# Replacements in a minibinder against a TetR family regulator

The target is a TetR family transcriptional regulator from Marinilabiliaceae.

Target sequence: MERTKTKNKIFAEALELFINKGFSASVNEIILKTGIAKGTFYYYFNTKEELIVELYKKLMFEIEAECVTEYGGESARDYSKNIFGAIVKWFILNPDKFNYILIFETSPFIKKIVGRVPETLKAPVENTMKKVNMGMLKAYPPEMITFFDFSFTRAAANYFLSHSDPLSAFKSDFNMVFDLYWDGVSGK

Starting binder: MDEELWRAVYRALRALRERGVPPEIVERVERRARSAPPDQWIFVYDRAVFLLFFADSDDDERLYR

Structure prediction before any mutation:
């Protein structure tokens, strides 16, 4: 419990530094802001690179944990809408975390995620292919669909965050934003 | 029901438990697997796979050097 709290404190301070200074922010700056000993930092993370990657994975897990709460609906469209909405809403409610995700995804560190996908985790593209074969999605390359699903949520979140009241914009425009996405990928 | 997909979902649920994912999260996935129409199990499997892919313990006892 207390060790988990310390690790989470490191994550929180690292998040703040990385979104303001980028990945050039030093381990010493993180240590100073958390008030922990240097040895305590290296107990949790062998390198700054490990911290950078593990923070991304932590944030993505938080999103996926939210997505399982938003299950429901009786169709491919309903399921997709609920997941899309859960992800976009999480981004607009967590703008600093979203900013970190964007910075990470445009950095060389993204290769640690996509270039090292374990054999057991290549299933998302295979699952997209199965959805295409079932007629749920247009017959586009499954890798293309998977990539643009990923990108649409970020673009949607940026659209809502460009408004003075992102949550109000979400309530107003989400259905149209989802329809723009769904009309592009759904099968007929 | 696609038996291959059914088995894949339950293998993923087992893996999530072994990784120490909070039981309430795993139970939500399992509940949806039981209640979803069989033609929607592919979406349940997606969520389980993404949870597993990003599952990393915040538990310090698992990160000894």
């Amino acid at each position: 419990m207390e060790r988990t709290k310390t690790k989470n404190k490191i994550f929180a301070e690292a998040l703040e530094l990385f979104i303001n200074k980028g990945f050039s922010a030093s381990v010493n700056e993180i240590i100073l802001k958390t008030g922990i000993a240097k040895g305590t930092f290296y107990y949790y993370f062998n390198t700054k690179e490990e911290l950078i990657v593990e923070l991304y994975k932590k944030l993505m897990f938080e999103i996926e944990a939210e997505c399982v709460t938003e299950y429901g609906g009786e169709s491919a469209r309903d399921y997709s809408k609920n997941i899309f909405g859960a992800i976009v809403k999480w981004f607009i409610l967590n703008p600093d975390k979203f900013n970190y995700i964007l910075i990470f995804e445009t950095s060389p560190f993204i290769k640690k995620i996509v270039g090292r996908v374990p054999e057991t985790l290549k299933a998302p593209v295979e699952n997209t292919m199965k959805k295409v074969n079932m007629g749920m999605l247009k017959a586009y390359p499954p890798e293309m669909i998977t990539f643009f699903d990923f990108s649409f949520t970020r673009a949607a979140a940026n659209y809502f965050l460009s408004h003075s009241d992102p949550l109000s914009a979400f309530k107003s425009d989400f259905n149209m934003v989802f329809d723009l996405y769904w009309d592009g990928v759904s099968g007929k | 029901m696609d038996e291959e997909l059914w088995r894949a979902v339950y293998r993923a649920l087992r893996a999530l438990r072994e990784r120490g994912v909070p039981p309430e999260i795993v139970e939500r996935v399992e509940r949806r697997a039981r209640s979803a129409p069989p033609d929607q199990w592919i979406f349940v499997y997606d969520r389980a796979v993404f949870l597993l892919f990003f599952a990393d313990s915040d538990d310090d006892e698992r990160l000894y050097r």

Every structure and every effect on binding described here comes from computation, not measurement.

## Phe43Trp/Leu51Phe

Swap in Phe43Trp/Leu51Phe and the binder ends up weaker in predicted binding, so the starting design remains the incumbent. Both positions lie in the binder's third helix. Trp43 keeps the target's Ala76, Lys131 and Met136 but loses the packing and backbone hydrogen bond with Tyr79. Phe51 adds target Ala65 to the leucine's partners, Phe61, Glu64 and Val68. The pose shifts and the binder's Ile25 and Val29 lose contact, suggesting that the extra bulk at one or both positions fits poorly.

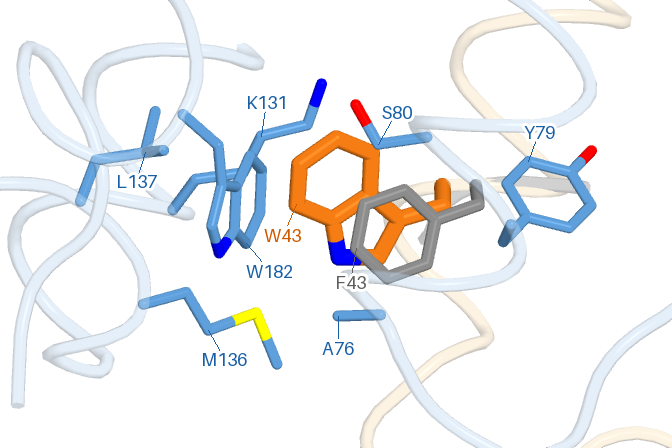
Phe43Trp among target residues including Ala76, Tyr79, Lys131 and Met136, with the old side chain gray, the new one orange and the target's residues blue. These views use one predicted model apiece and draw its polar contacts as dashes; only those that persist from model to model count as bonds in the text.

## Asp2Asn

Relative to the incumbent, Asp2Asn makes the predicted interaction weaker and is discarded. Neither side chain touches the target steadily from this N-terminal loop. The pose nevertheless shifts: the binder gains contacts with target Ala65 and Pro124, while its Ile42, Phe43 and Phe54 lose Asn127, Lys131 and Lys57, respectively. Removing a negative charge may matter, but the contacts offer no clear explanation.

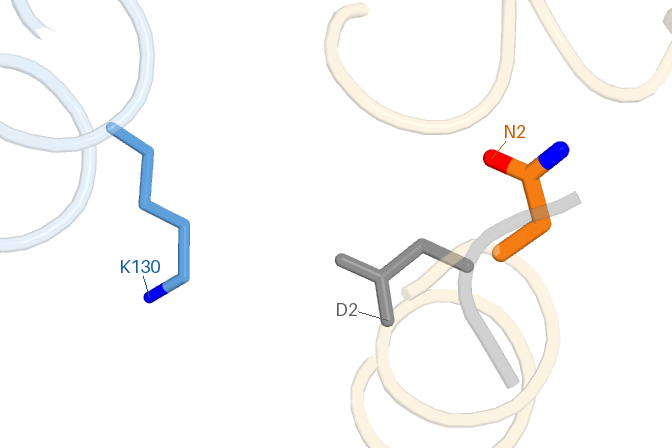
Asp2Asn with target Lys130.

## Leu63Glu/Arg65Leu

With Leu63Glu/Arg65Leu installed, the binder is predicted to be roughly equivalent, and the incumbent stays. In the C-terminal tail, Glu63 gives up the leucine's packing on target Lys7, while Leu65 finds target Thr120 and Ala123, where the arginine had no steady partner. These changes may cancel, or both may matter little.

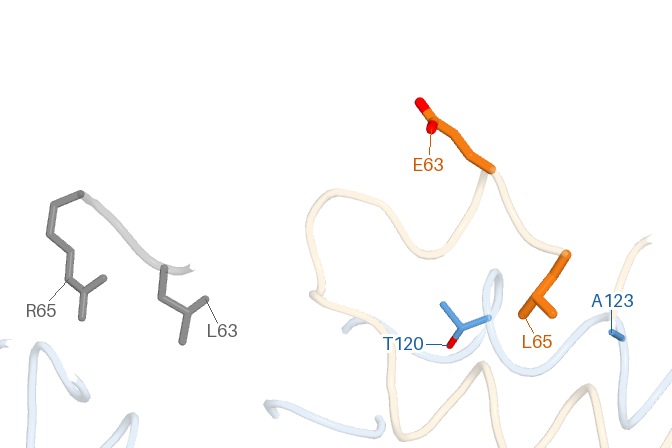
Leu63Glu/Arg65Leu with target Thr120 and Ala123, the old binder superimposed on the new pose.

## Val49Leu

Introduced into the incumbent, Val49Leu produces essentially no net change in computed binding and is not kept. The valine, in the third helix, only grazes target Ala123, whereas the longer leucine rests against both Ala123 and Pro124. Elsewhere, binder Ile42 gains a backbone hydrogen bond to target Asn127 and binder Phe54 loses target Lys57. Added hydrophobic contact does not automatically make a better design.

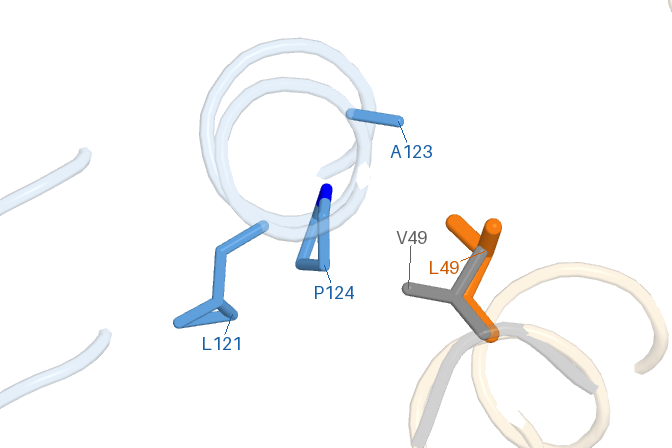
Val49Leu beside target Leu121, Ala123 and Pro124.

## Leu52Tyr/Asp60Met

Swap in Leu52Tyr/Asp60Met and predicted binding ends up much like that of the incumbent, which stays. Leu52, in the third helix, has no steady partner, but tyrosine reaches the target's Val117, Pro118 and Leu121. In the tail, Met60 trades a faint contact with target Lys7 for equally faint ones with Lys57 and Val114. The shifted pose also brings the binder against target Thr120 and Leu121 but costs its Phe43 the backbone hydrogen bond to Tyr79, perhaps offsetting the gains.

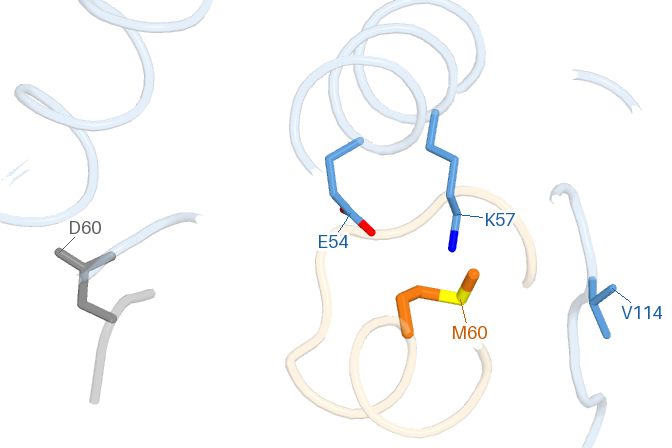
Asp60Met with target Glu54, Lys57 and Val114, the old binder overlaid on the new pose.

## Gln40Tyr

Relative to the incumbent, Gln40Tyr makes the predicted interaction stronger, and this mutant becomes the new incumbent. From the loop before the third helix, glutamine touches only the target's Glu74 and Ser75. Tyrosine keeps these and extends to Ala76, Tyr79 and Met136, a largely nonpolar patch that plausibly suits an aromatic ring better than an amide. Binder Phe43 loses its backbone hydrogen bond, but binder Ile25 now meets target Ala65 and binder Arg32 hydrogen-bonds to the backbone of target Thr69. With only one replacement, the credit belongs to Tyr40.

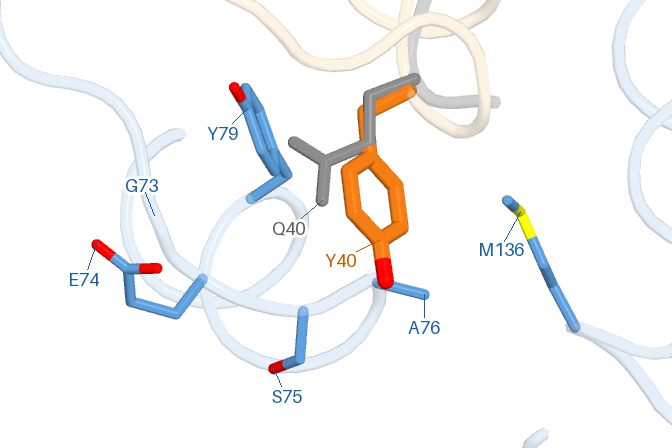
Gln40Tyr with the target's Glu74, Ser75, Ala76, Tyr79 and Met136.

## Tyr45Arg/Ala55Val

With Tyr45Arg/Ala55Val installed, the binder is expected to be far inferior, and the mutant is dropped. In the third helix, Arg45 hydrogen-bonds to target Asn127 where the tyrosine packed against it. Just past that helix, Ala55 sits against target Phe61, whereas valine only brushes Phe61 and Lys57. Losing the aromatic surface or adding a branched side chain at the helix end could be responsible, though these modest contact changes hardly account for so large a loss.

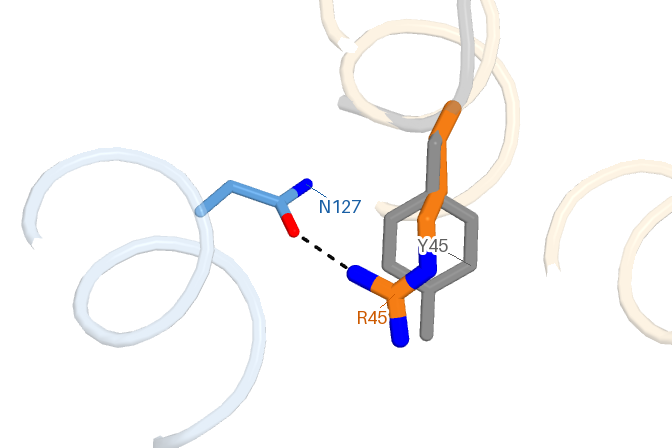
Tyr45Arg next to target Asn127.

## Arg47Val/Ala55Thr

Introduced into the incumbent, Arg47Val/Ala55Thr produces a large loss in predicted binding and is set aside. From the third helix, Arg47 forms a salt bridge with target Glu64 and packs on Ile83. The short, uncharged valine does neither, touching Val68 instead. Thr55 barely meets target Phe61, and binder Arg32 loses its hydrogen bond to Thr69. The missing salt bridge is a natural suspect, but this mutant shares a β-branched residue at position 55 with the previous one, so either replacement could be costly.

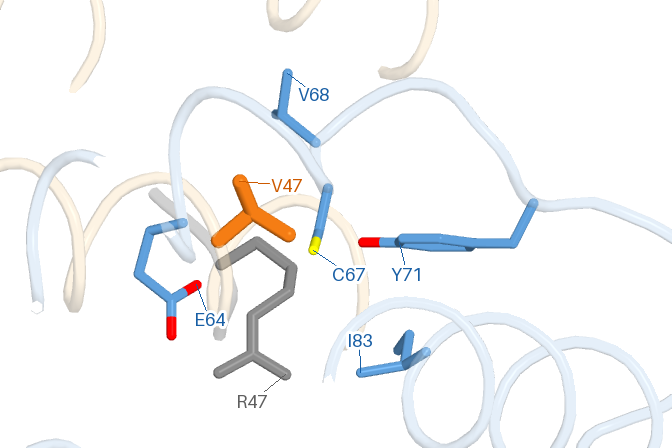
Arg47Val amid target Glu64, Cys67, Val68, Tyr71 and Ile83.

## Tyr64Thr

Swap in Tyr64Thr and the modelled binding is about the same, leaving the incumbent in place. Neither residue makes steady contact with the target from this tail position, so the ring appears dispensable.

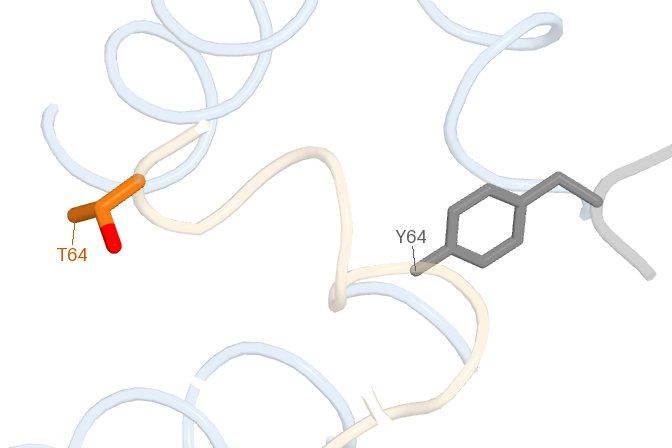
Tyr64Thr with the old binder superimposed on the new pose and no target residue near enough to draw.

## Leu63Gln

Relative to the incumbent, Leu63Gln makes the predicted interaction neither appreciably stronger nor weaker, and it is not adopted. In this background, the binder's Leu63 already lacks a steady partner, and glutamine finds none either. Binder Leu51 picks up target Ala65 without evident benefit.

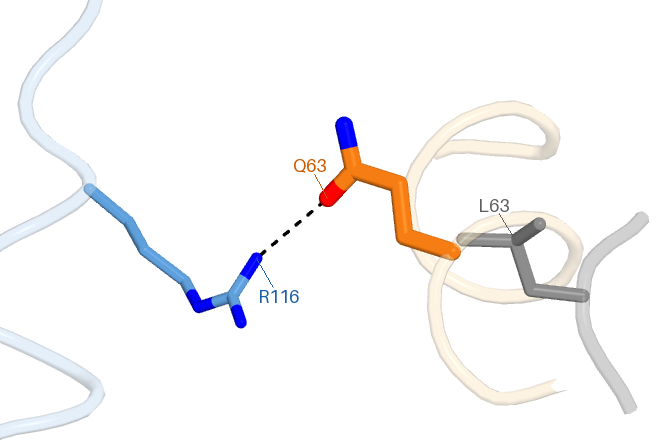
Leu63Gln with target Arg116, the old binder overlaid on the new pose.

## Ala36Gly/Leu51Arg

With Ala36Gly/Leu51Arg installed, the binder is predicted to be far inferior, so the incumbent holds. The mutant cannot be placed confidently on the target, leaving only the old contacts to reason from. Ala36, in a loop, just grazes target Tyr79, while Leu51 lies against Phe61, Glu64 and Val68. A charge on that mostly hydrophobic surface is the likelier problem, although glycine could also loosen the loop.

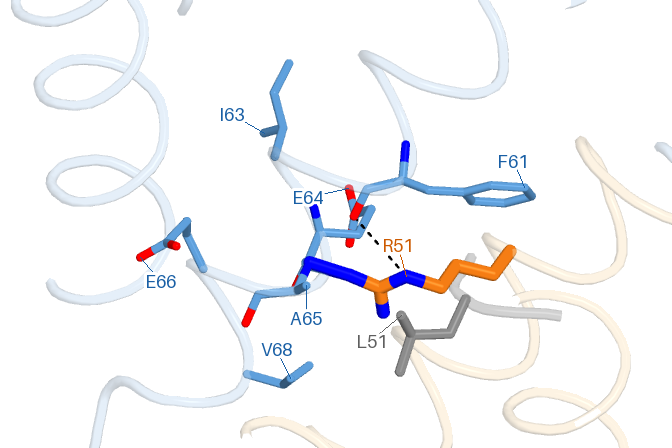
Leu51Arg with target residues including Phe61, Glu64, Ala65 and Val68.

## Phe43Tyr/Phe54Asp

Introduced into the incumbent, Phe43Tyr/Phe54Asp produces a large loss in computed binding and is discarded. Again no reliable pose emerges. In the incumbent, Phe43 nestles among the target's Ala76, Tyr79, Lys131 and Met136, and Phe54, at the far end of the same helix, covers Lys57, Met60 and Phe61. Aspartate replaces that broad nonpolar face with a small charged group, which is probably harsher than adding a hydroxyl at position 43, but the effects cannot be separated.

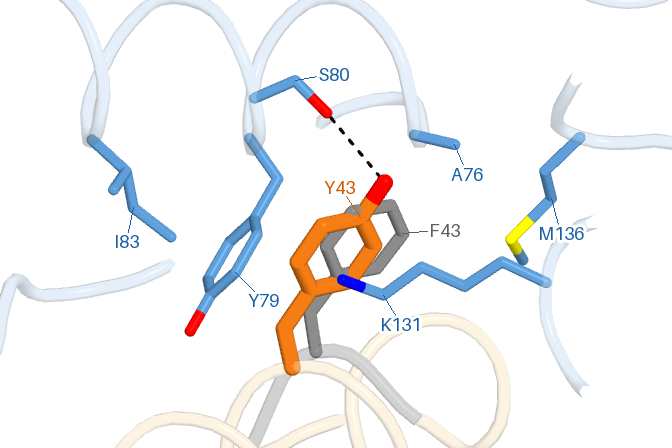
Phe43Tyr among target Ala76, Tyr79, Ser80, Ile83, Lys131 and Met136.

## Asp46Thr/Phe54Gly

Swap in Asp46Thr/Phe54Gly and the binder ends up far weaker in the prediction, with no trustworthy pose, so the incumbent stays. Asp46, in the third helix, hydrogen-bonds to target Asn127 and forms a salt bridge with Lys131, which neutral threonine cannot reproduce. Glycine removes the ring that covers target Met60 and Phe61 and also favors a helix less. Either change could undermine the interface.

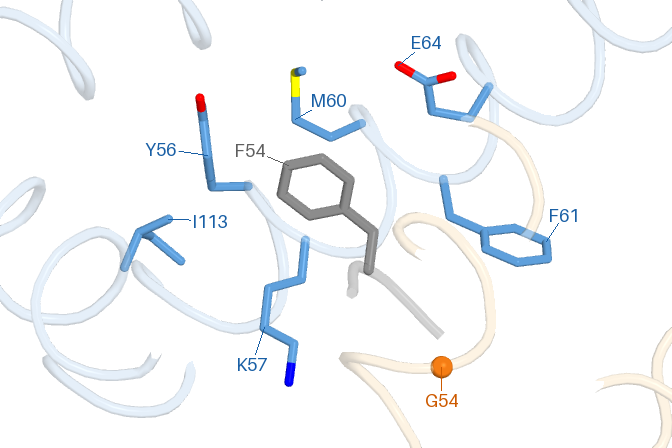
Phe54Gly with target residues including Lys57, Met60 and Phe61, the mutant superimposed on the earlier design's pose.

## Tyr40Thr/Val49Ile

Relative to the incumbent, Tyr40Thr/Val49Ile makes the predicted interaction weaker and is not carried forward. Thr40 retains target Ser75 and Tyr79 but no longer reaches Glu74, Ala76 or Met136. Ile49 packs on target Ala123, where valine had only brushed Asn127. Since tyrosine alone helped at position 40 and leucine was neutral at 49, losing the ring is the more probable cause.

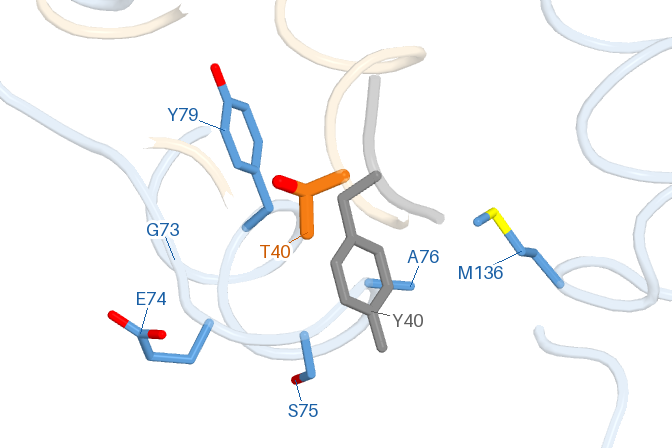
Tyr40Thr with the target's Glu74, Ser75, Ala76, Tyr79 and Met136.

## Ile25Gln/Arg65Phe

With Ile25Gln/Arg65Phe installed, the binder is expected to be far inferior and is set aside, its position on the target uncertain. In the incumbent, Ile25 extends from the second helix onto target Phe61 and Ala65, while the binder's terminal Arg65 hardly touches target Asn46. Because other tail replacements change little, a polar amide on the hydrophobic patch seems the likelier cause, though it is not tested alone.

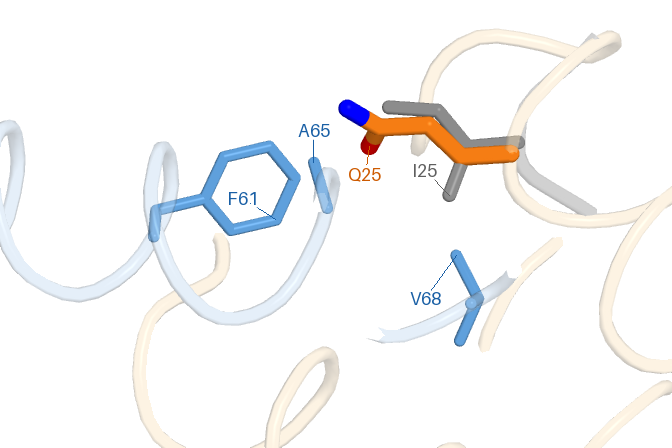
Ile25Gln with target Phe61, Ala65 and Val68, the mutant overlaid on the earlier design's pose.

## Ala36Val/Phe50Arg

Introduced into the incumbent, Ala36Val/Phe50Arg produces a gain in predicted binding, and this mutant takes over, carrying Tyr40 with it. Val36 turns the alanine's glancing contact with target Tyr79 into proper packing. In the third helix, Arg50 keeps the phenylalanine's contacts with target Glu64 and Pro124 but loses Phe150. Its charge may suit the nearby glutamate, although no salt bridge is seen. The pose shifts and the binder's first helix engages: Ala15 meets target Pro118, and Arg19 packs on target Arg116 and hydrogen-bonds to its backbone. Neither replacement can be credited separately.

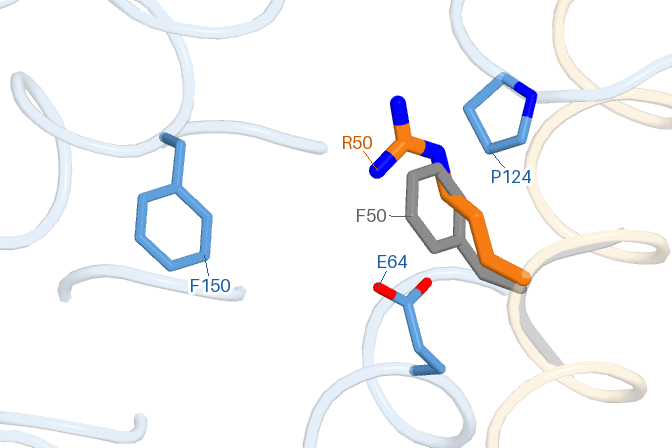
Phe50Arg with target Glu64, Pro124 and Phe150.

## Asp46Glu/Phe54Tyr

Swap in Asp46Glu/Phe54Tyr and the binder ends up weaker in predicted binding, so the incumbent is retained. The longer Glu46 preserves the salt bridge with target Lys131 but loses the hydrogen bond to Asn127. Tyr54 touches the same target residues as phenylalanine: Lys57, Met60, Phe61 and Glu64. Binder Arg50 gains a salt bridge with Glu64, yet Ala15 and Arg19 lose their hold on the target. Even conservative replacements can apparently upset the fit.

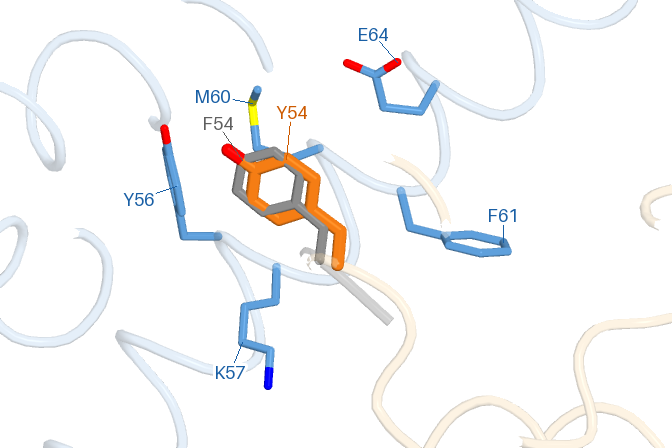
Phe54Tyr against target Tyr56, Lys57, Met60, Phe61 and Glu64.

## What this target wants from a binder

The best design carries Ala36Val/Gln40Tyr/Phe50Arg. It is predicted to bind far better than the start, with a confidently modelled interface.

Final binder: MDEELWRAVYRALRALRERGVPPEIVERVERRARSVPPDYWIFVYDRAVRLLFFADSDDDERLYR

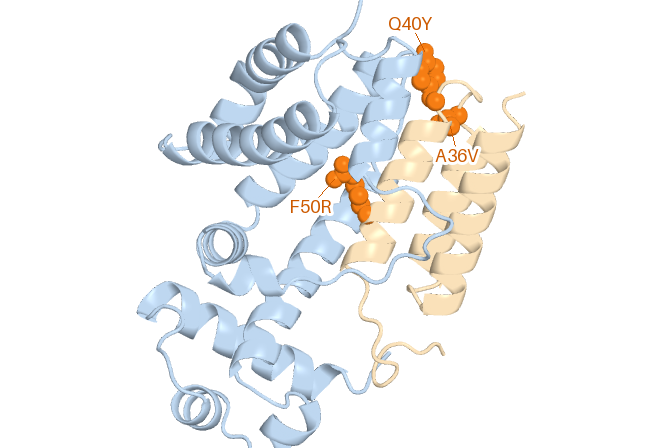
The whole final complex, with the target pale blue, the binder pale orange and the side chains that differ from the start as orange spheres.

The predictions favor nonpolar packing at both ends of the binder's third helix. At one end, Tyr40 and Phe43 cover the target's Ala76, Tyr79 and Met136, with Val36 alongside; the aromatic ring at position 40 is the only gain traced to a single replacement. At the other, Ile25, Leu51, Phe54 and a small Ala55 gather around target Phe61.

Between these patches, the favored design has matched charges: Asp46 against target Lys131 and Asn127, and Arg47 against target Glu64, with Arg50 nearby. It also keeps Tyr45 against target Asn127, and Asp2, which in the final model forms a salt bridge with target Lys130.

The predictions argue against neutralizing Asp2 and, less certainly because the evidence comes from paired replacements, against polar or charged residues at binder positions 25 and 51, losing the ring at 40, 45 or 54, enlarging Phe43, altering Asp46 or Arg47, and β-branching at 55. Extra packing from positions 49 and 52 brings no predicted gain, and positions 63 and 64 in the tail appear largely indifferent to the side chains tried.